# Tuning a minibinder against UPF0235 protein IPN45_01410

The target is UPF0235 protein IPN45_01410, from Actinomycetota.

Target sequence: MRVSVRVRPAASRTRVGGSYGDGDQRSLVVAVTARAVDGAATEAVLVAVADAFGVRRREVDLVSGATHRTKVLEVDIDPPRGAARLAALLAV

Starting binder sequence: SLSFAQKLEIKLLEIGKKYLGKRSGEYEKIVKEMAKRIEENPGQADRYFLRAMNEIHRLLNKLVKQGLSKKKAEKLADAAFDAYGELR

The two are predicted to dock like this:
């Protein structure tokens, strides 16, 4: 499934939850400790999302936004389970 | 000394003036209400900040339709998220 994320850099700790944006186009907020939205921040985002969805790191891939605060990820997860988990994370 | 909410308010008001100029009034109301709520309940700061950012997002969409540069709107949002991270 495709997941749009909005990266919050320079956080005190890594967290996944909350939403930013309009309705159906809401991005899942991912806070990371990295101060820039570079390659190191991207890896931290992918790891955090894998943990939040309860999948392995290799089951999460970057689709776009390597150097952008908004990234699109592909999460290889059972669709009903992924949808339920995403809804819970967006509601935080 | 200034509280976290007071420092955040000051910084976000500066960002608003930088990118919105004379059109910052509605933005400033959102920021002031957010800062008030954070001051009253600092443990919920992330929630109040994200709520404010979503109100700001909707405002920026309206302003872009009225002629605000989409790039300026994006830079404002980026700066606001960065400011929160730096102060938190």
């Amino acid at each position: 499934m495709r997941v749009s994320v909005r990266v919050r850099p320079a956080a005190s700790r890594t967290r996944v939850g909350g939403s930013y944006g309009d309705g159906d186009q809401r991005s899942l907020v991912v806070a990371v400790t990295a101060r820039a939205v570079d390659g190191a921040a991207t890896e931290a985002v992918l790891v955090a999302v894998a943990d939040a969805f309860g999948v392995r790191r290799r089951e999460v891939d970057l689709v776009s936004g390597a150097t952008h605060r908004t990234k699109v990820l592909e999460v290889d997860i059972d669709p009903p389970r992924g949808a339920a988990r995403l809804a819970a994370l967006l509601a935080v | 000394s200034l509280s976290f909410a007071q420092k955040l308010e000051i910084k976000l008001l500066e960002i608003g003036k930088k990118y919105l100029g004379k059109r910052s009034g509605e933005y400033e109301k959102i920021v002031k209400e957010m800062a008030k709520r954070i001051e009253e309940n600092p443990g919920q700061a992330d929630r109040y900040f994200l709520r404010a950012m979503n109100e700001i997002h909707r405002l920026l969409n309206k302003l872009v339709k009225q002629g605000l540069s989409k790039k300026k709107a994006e830079k404002l949002a980026d700066a606001a998220f960065d400011a929160y991270g730096e102060l938190r």

All structures and outcomes here come from computation, and none has been checked in the laboratory.

## D46Q/L50M

In the starting binder, our first incumbent, Asp46 forms salt bridges with target Arg8 and Arg15, while Leu50 rests against target Val29. What happens with a neutral glutamine and a flexible methionine in their places?

Predicted affinity decreases sharply, and no reliable bound structure emerges. Losing the charge may matter, but the two mutations cannot be judged separately.

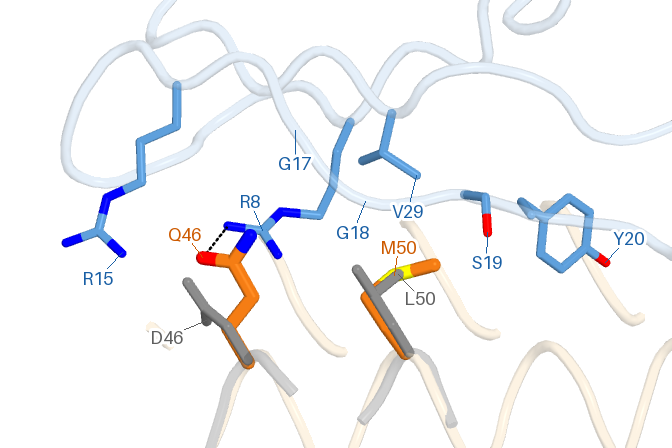
D46Q/L50M, with old side chains in gray, new ones in orange, and target residues including Arg8, Arg15 and Val29 in blue. The close-ups each come from a single predicted structure, whose polar contacts are dashed; only those that persist from model to model count as bonds in the text.

## R88E

The binder's last residue, Arg88, makes no lasting contact with the target. Does reversing its charge matter?

The mutation is predicted to improve binding greatly, and this mutant becomes the incumbent. Glu88 forms salt bridges with target Arg8 and Arg15 and nestles against target Ser12, hydrogen bonding to its side chain and backbone. Attraction to this basic patch probably replaces repulsion.

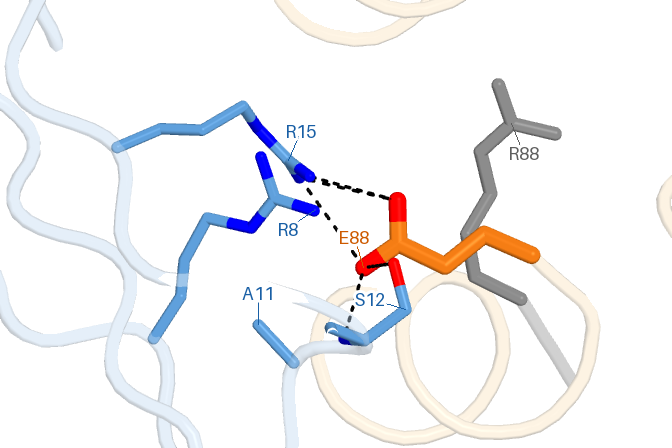
R88E beside target Arg8, Ala11, Ser12 and Arg15.

## A77Q

Ala77, on binder helix 4, only grazes target Arg6 and Tyr20. What does a longer, polar glutamine do here?

Predicted affinity is essentially unchanged, so alanine stays. Gln77 hydrogen bonds to target Tyr20, a gain perhaps offset by the cost of fixing a flexible side chain in place.

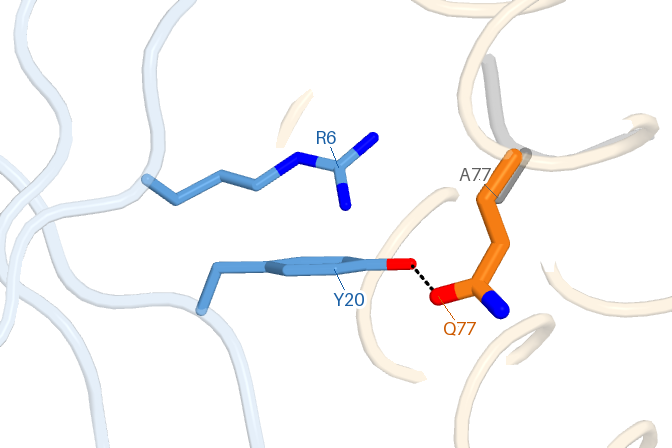
A77Q near target Arg6 and Tyr20.

## L50V/F81P

The incumbent's Leu50 lies against target Gly18 and Val29, and its Phe81 against target Arg6, Arg8 and Tyr20. How do valine and proline fare instead?

This mutant is expected to be a much weaker binder, with no dependable placement on the target. Both side chains shrink, and proline may also distort helix 4.

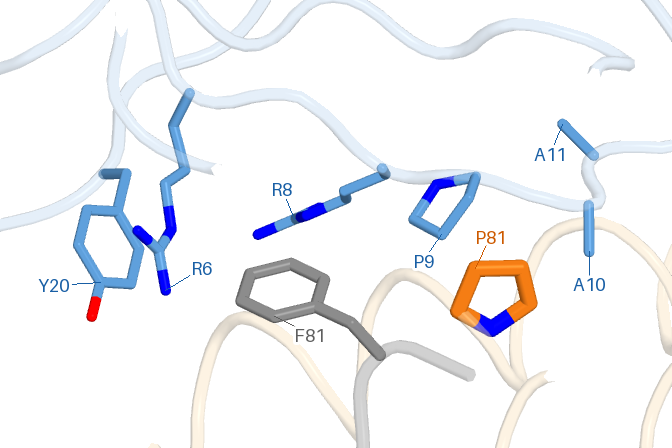
F81P among target residues including Arg6, Arg8 and Tyr20.

## D78W/G85L

Binder Asp78 pairs with target Arg6 and leans on Arg69, while binder Gly85 skims the target loop from Ala10 to Ser12. What follows from adding the bulk of tryptophan and leucine?

The pair is predicted to impair binding severely, leaving the bound arrangement uncertain. A lost salt bridge or crowding at the loop could be responsible.

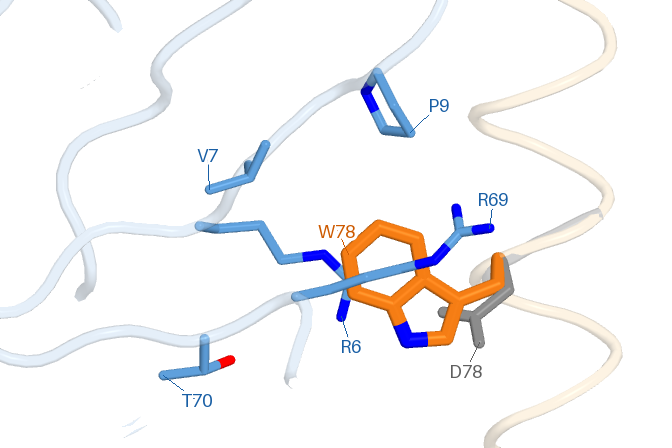
D78W, overlaid on the incumbent's pose, near target Arg6 and Arg69.

## A77L

Binder Ala77 still sits at the fringe of target Arg6 and Tyr20. Does hydrophobic leucine behave differently from glutamine?

It does: predicted affinity decreases. Leu77 makes no closer contact than alanine. Despite some new contacts elsewhere, binder His57 and Glu88 lose hydrogen bonds to the side chains of target Asp22 and Ser12, respectively, suggesting an unfavorable shift in fit.

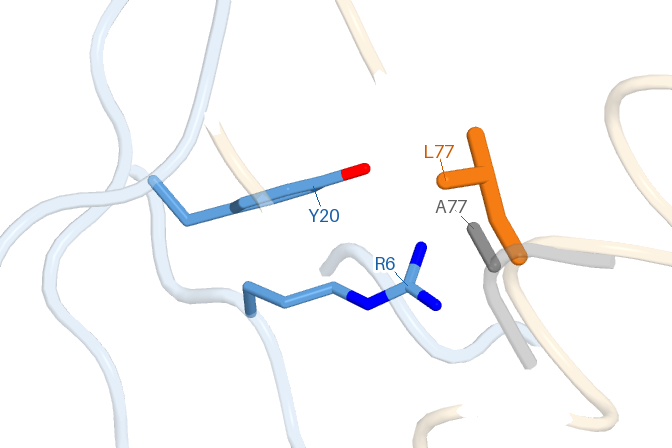
A77L near target Arg6 and Tyr20.

## H57Y/Y84D

His57, on binder helix 3, touches target Tyr20 and Gly21 and hydrogen bonds to Asp22. Binder Tyr84 lies against target Arg8. What comes of a larger ring at 57 and an acid at 84?

A large decrease in predicted affinity follows. Tyr57 keeps the packing without the hydrogen bond. Asp84 pairs with target Arg8, but binder Glu88 loses that partner and its hydrogen bonds to target Ser12. The two acids may compete for one arginine.

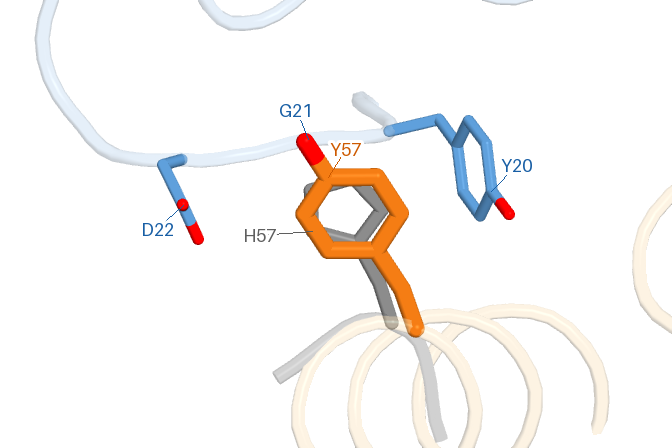
H57Y beside target Tyr20, Gly21 and Asp22.

## E86D/E88S

Binder Glu86 brushes target Ala10, while Glu88 engages target Arg8, Arg15 and Ser12. What if they shorten to aspartate and serine?

The mutant is expected to be a weaker binder. Asp86 gains a salt bridge with target Arg35, but Ser88 hardly reaches target Ser12 and holds neither arginine. The new pairing apparently cannot replace the lost network.

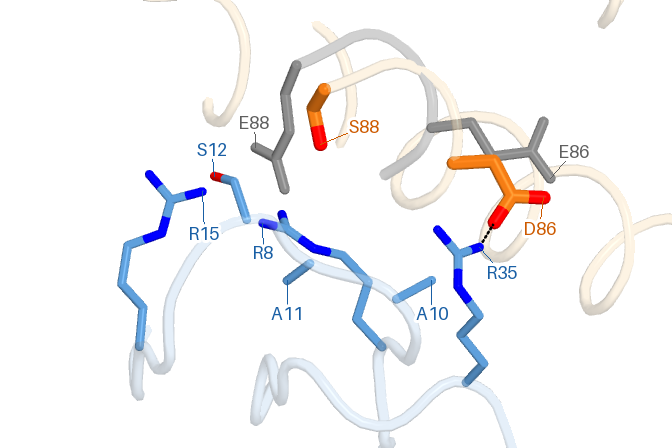
E86D/E88S with target residues including Arg8, Ser12, Arg15 and Arg35.

## D46E

In the incumbent, Asp46 on helix 3 forms a salt bridge with target Arg15. Does a longer acid make a difference?

Predicted affinity holds about level, and aspartate is retained. Glu46 reaches both target Arg8 and Arg15, but binder Glu88 loses its bridge to Arg15, so the interactions seem merely redistributed.

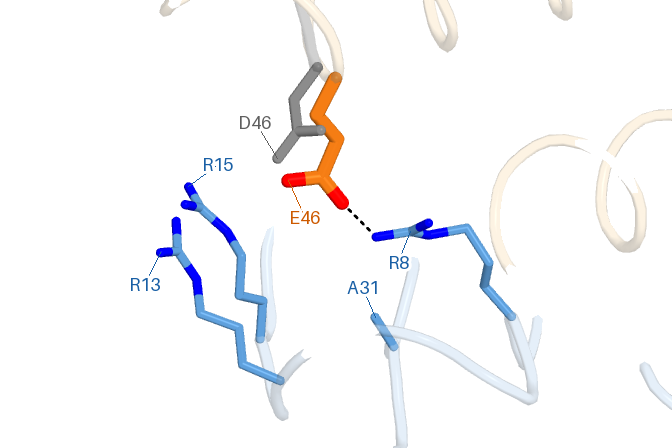
D46E near target Arg8, Arg13, Arg15 and Ala31.

## F81L/E88F

Binder Phe81 contacts target Arg6, Arg8 and Tyr20, and binder Glu88 holds target Arg8, Arg15 and Ser12. How do leucine at 81 and phenylalanine at 88 compare?

Together they are predicted to impair binding heavily, and no trustworthy complex results. Leucine offers no flat ring and phenylalanine no charge, so both sites may suffer.

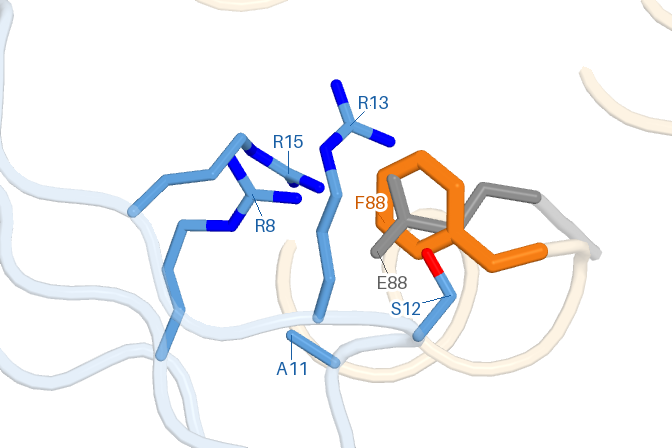
E88F, overlaid on the incumbent's pose, near target Arg8, Ser12 and Arg15.

## D46W/E86Y

Binder Asp46 pairs with target Arg15, whereas Glu86 only skirts target Ala10. What happens when both acids become aromatic?

Predicted affinity decreases. Trp46 spreads over target Arg8, Arg15 and Val29, binder Leu50 loses touch with Val29, and Tyr86 finds no stable partner. The added packing probably fails to repay the lost negative charge.

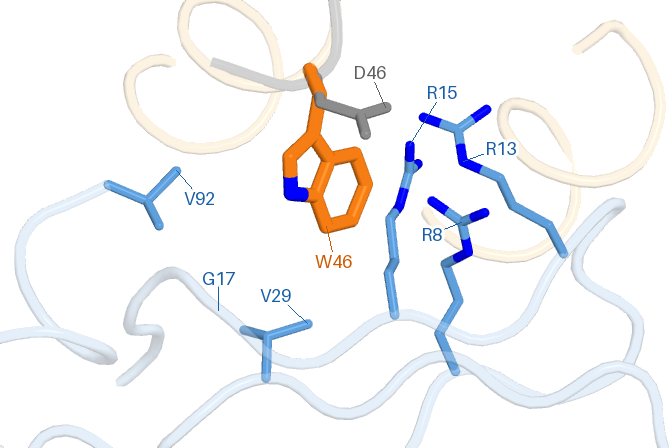
D46W among target residues including Arg8, Arg15 and Val29.

## F81Y

The ring of binder Phe81 sits among target Arg6, Arg8 and Tyr20. How much does adding a hydroxyl change?

This mutation alone is expected to make a far weaker binder, whose position on the target is unresolved. The site may lack room for the hydroxyl or bury it without a partner.

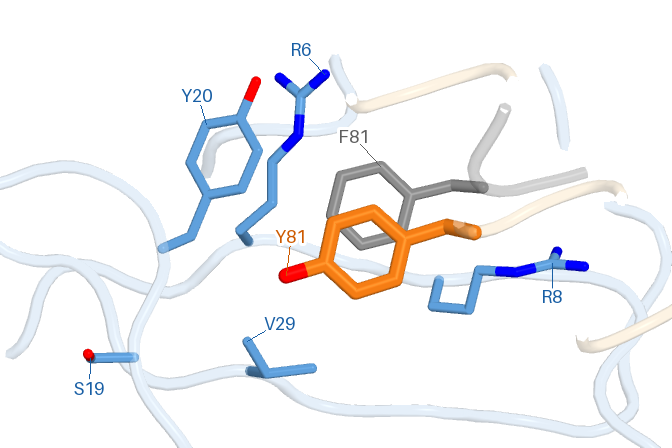
F81Y with target Arg6, Arg8, Ser19, Tyr20 and Val29.

## V64I/G85S

Val64, on binder helix 3, has no persistent target contact, and Gly85 on helix 4 lightly meets target Ala10, Ala11 and Ser12. What do the modestly larger isoleucine and serine bring?

Predicted affinity increases, and both mutations join R88E in the incumbent. Ser85 hydrogen bonds to target Arg8 and the backbone of Pro9, while Ile64 stays out of the interface. Serine is the likelier contributor, though neither mutation is tested alone.

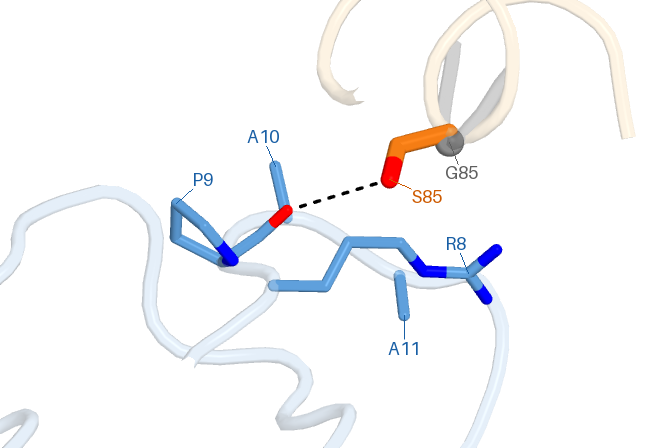
G85S beside target Arg8, Pro9, Ala10 and Ala11.

## A52G

Ala52, on binder helix 3, makes no regular contact with the target. Does removing its methyl group register?

Binding is predicted to stay much the same, and alanine is kept. Gly52 has no target partner either, and the helix apparently tolerates the added flexibility.

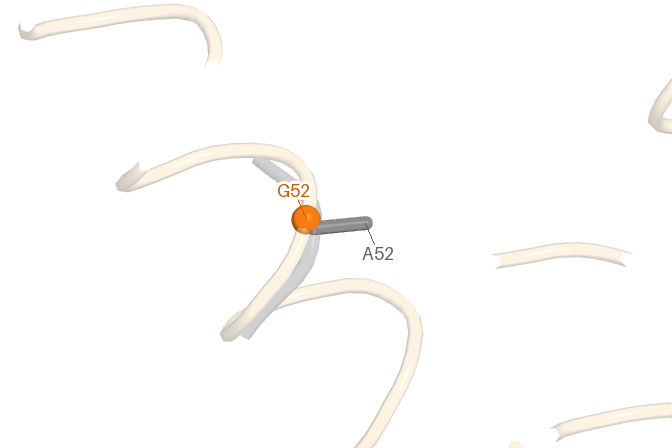
A52G, with no target residue close enough to draw.

## L50V/F81M

Binder Leu50 covers target Gly18 and Val29, and Phe81 meets target Arg6, Arg8 and Tyr20. What if valine at 50 comes with helix-friendly methionine at 81?

Predicted affinity decreases steeply. Val50 only grazes target Ser19, while Met81 keeps target Arg8 and Tyr20 but loses Arg6. Thinner packing at both sites is a plausible cause.

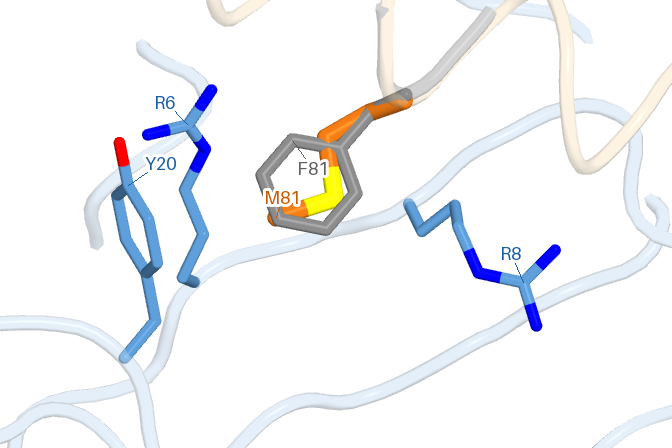
F81M among target Arg6, Arg8 and Tyr20.

## N54D/E88G

Binder Asn54 hydrogen bonds to the target backbone at Ser19 and Gly21 and rests on Tyr20. Binder Glu88 links target Arg8, Arg15 and Ser12. How do aspartate and glycine serve?

They are predicted to impair binding greatly, and the complex cannot be modelled with confidence. Aspartate lacks asparagine's hydrogen bond donor and glycine has no side chain, so either could explain the loss.

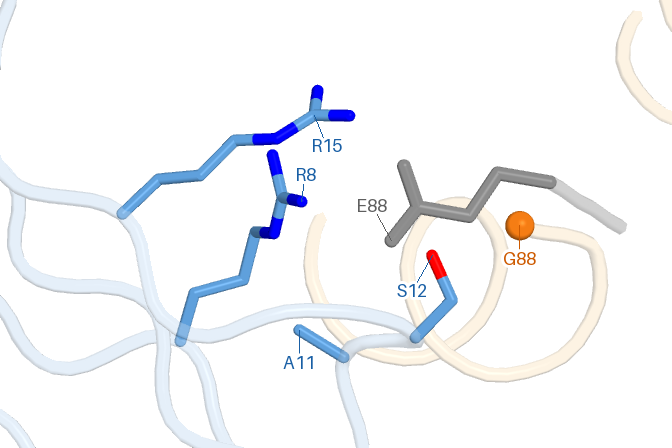
E88G near target Arg8, Ala11, Ser12 and Arg15.

## E88Q

Binder Glu88 combines salt bridges to target Arg8 and Arg15 with hydrogen bonds to target Ser12. What happens with glutamine, similar in shape but neutral?

The result is expected to be a much weaker binder. Gln88 makes only a hydrogen bond to target Arg8, which suggests that the charge holds the whole network together.

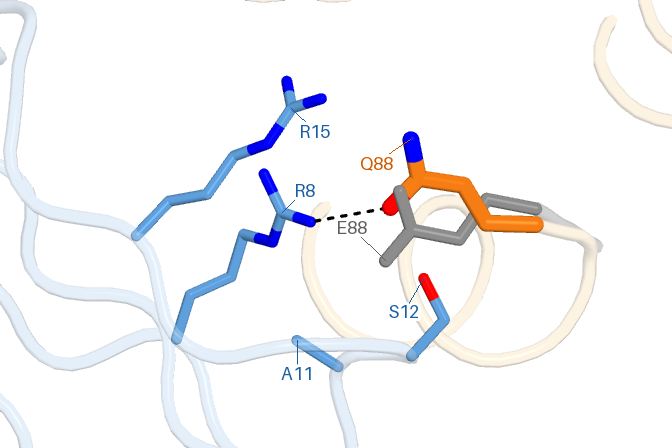
E88Q near target Arg8, Ala11, Ser12 and Arg15.

## V64I/G85S/R88E and what the target wants

The best design carries V64I/G85S/R88E. It has a confidently modelled interface and is expected to be a far stronger binder than the starting design.

Final binder sequence: SLSFAQKLEIKLLEIGKKYLGKRSGEYEKIVKEMAKRIEENPGQADRYFLRAMNEIHRLLNKLIKQGLSKKKAEKLADAAFDAYSELE

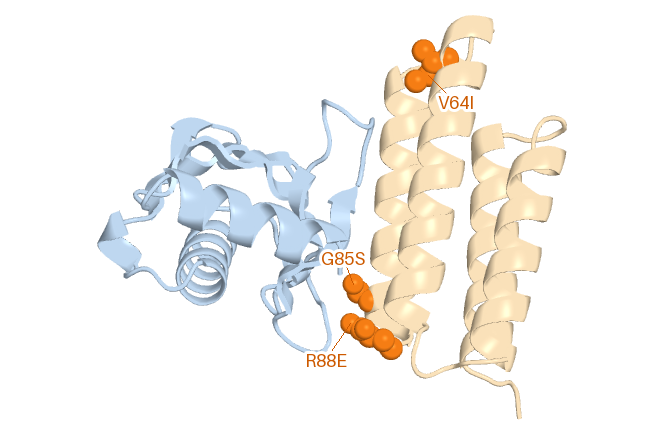
The final complex, with the target in pale blue, the binder in pale orange and the mutated side chains as orange spheres.

The predictions favor a binder that meets the target's arginines with well-placed acids. The clearest case is binder Glu88, facing target Arg8, Arg15 and Ser12. Aspartate or glutamate serves at binder position 46, while Asp78 and Asp82 pair with target Arg6 and Arg69, respectively.

For packing, they favor phenylalanine at binder position 81, supported by Leu50 on target Val29, Met53 on target Tyr20 and Tyr84 on target Arg8. The binder's polar Asn54, His57 and Asn61 hold the target stretch from Ser19 to Asp22, and a small hydrogen bonding serine appears to suit binder position 85.

The predictions argue against removing the charge at binder position 88, replacing Phe81 even with tyrosine, or putting leucine at 77. Less directly, they caution against changing Leu50, adding bulk at 78 and 85, and introducing an acid that takes Glu88's partners away.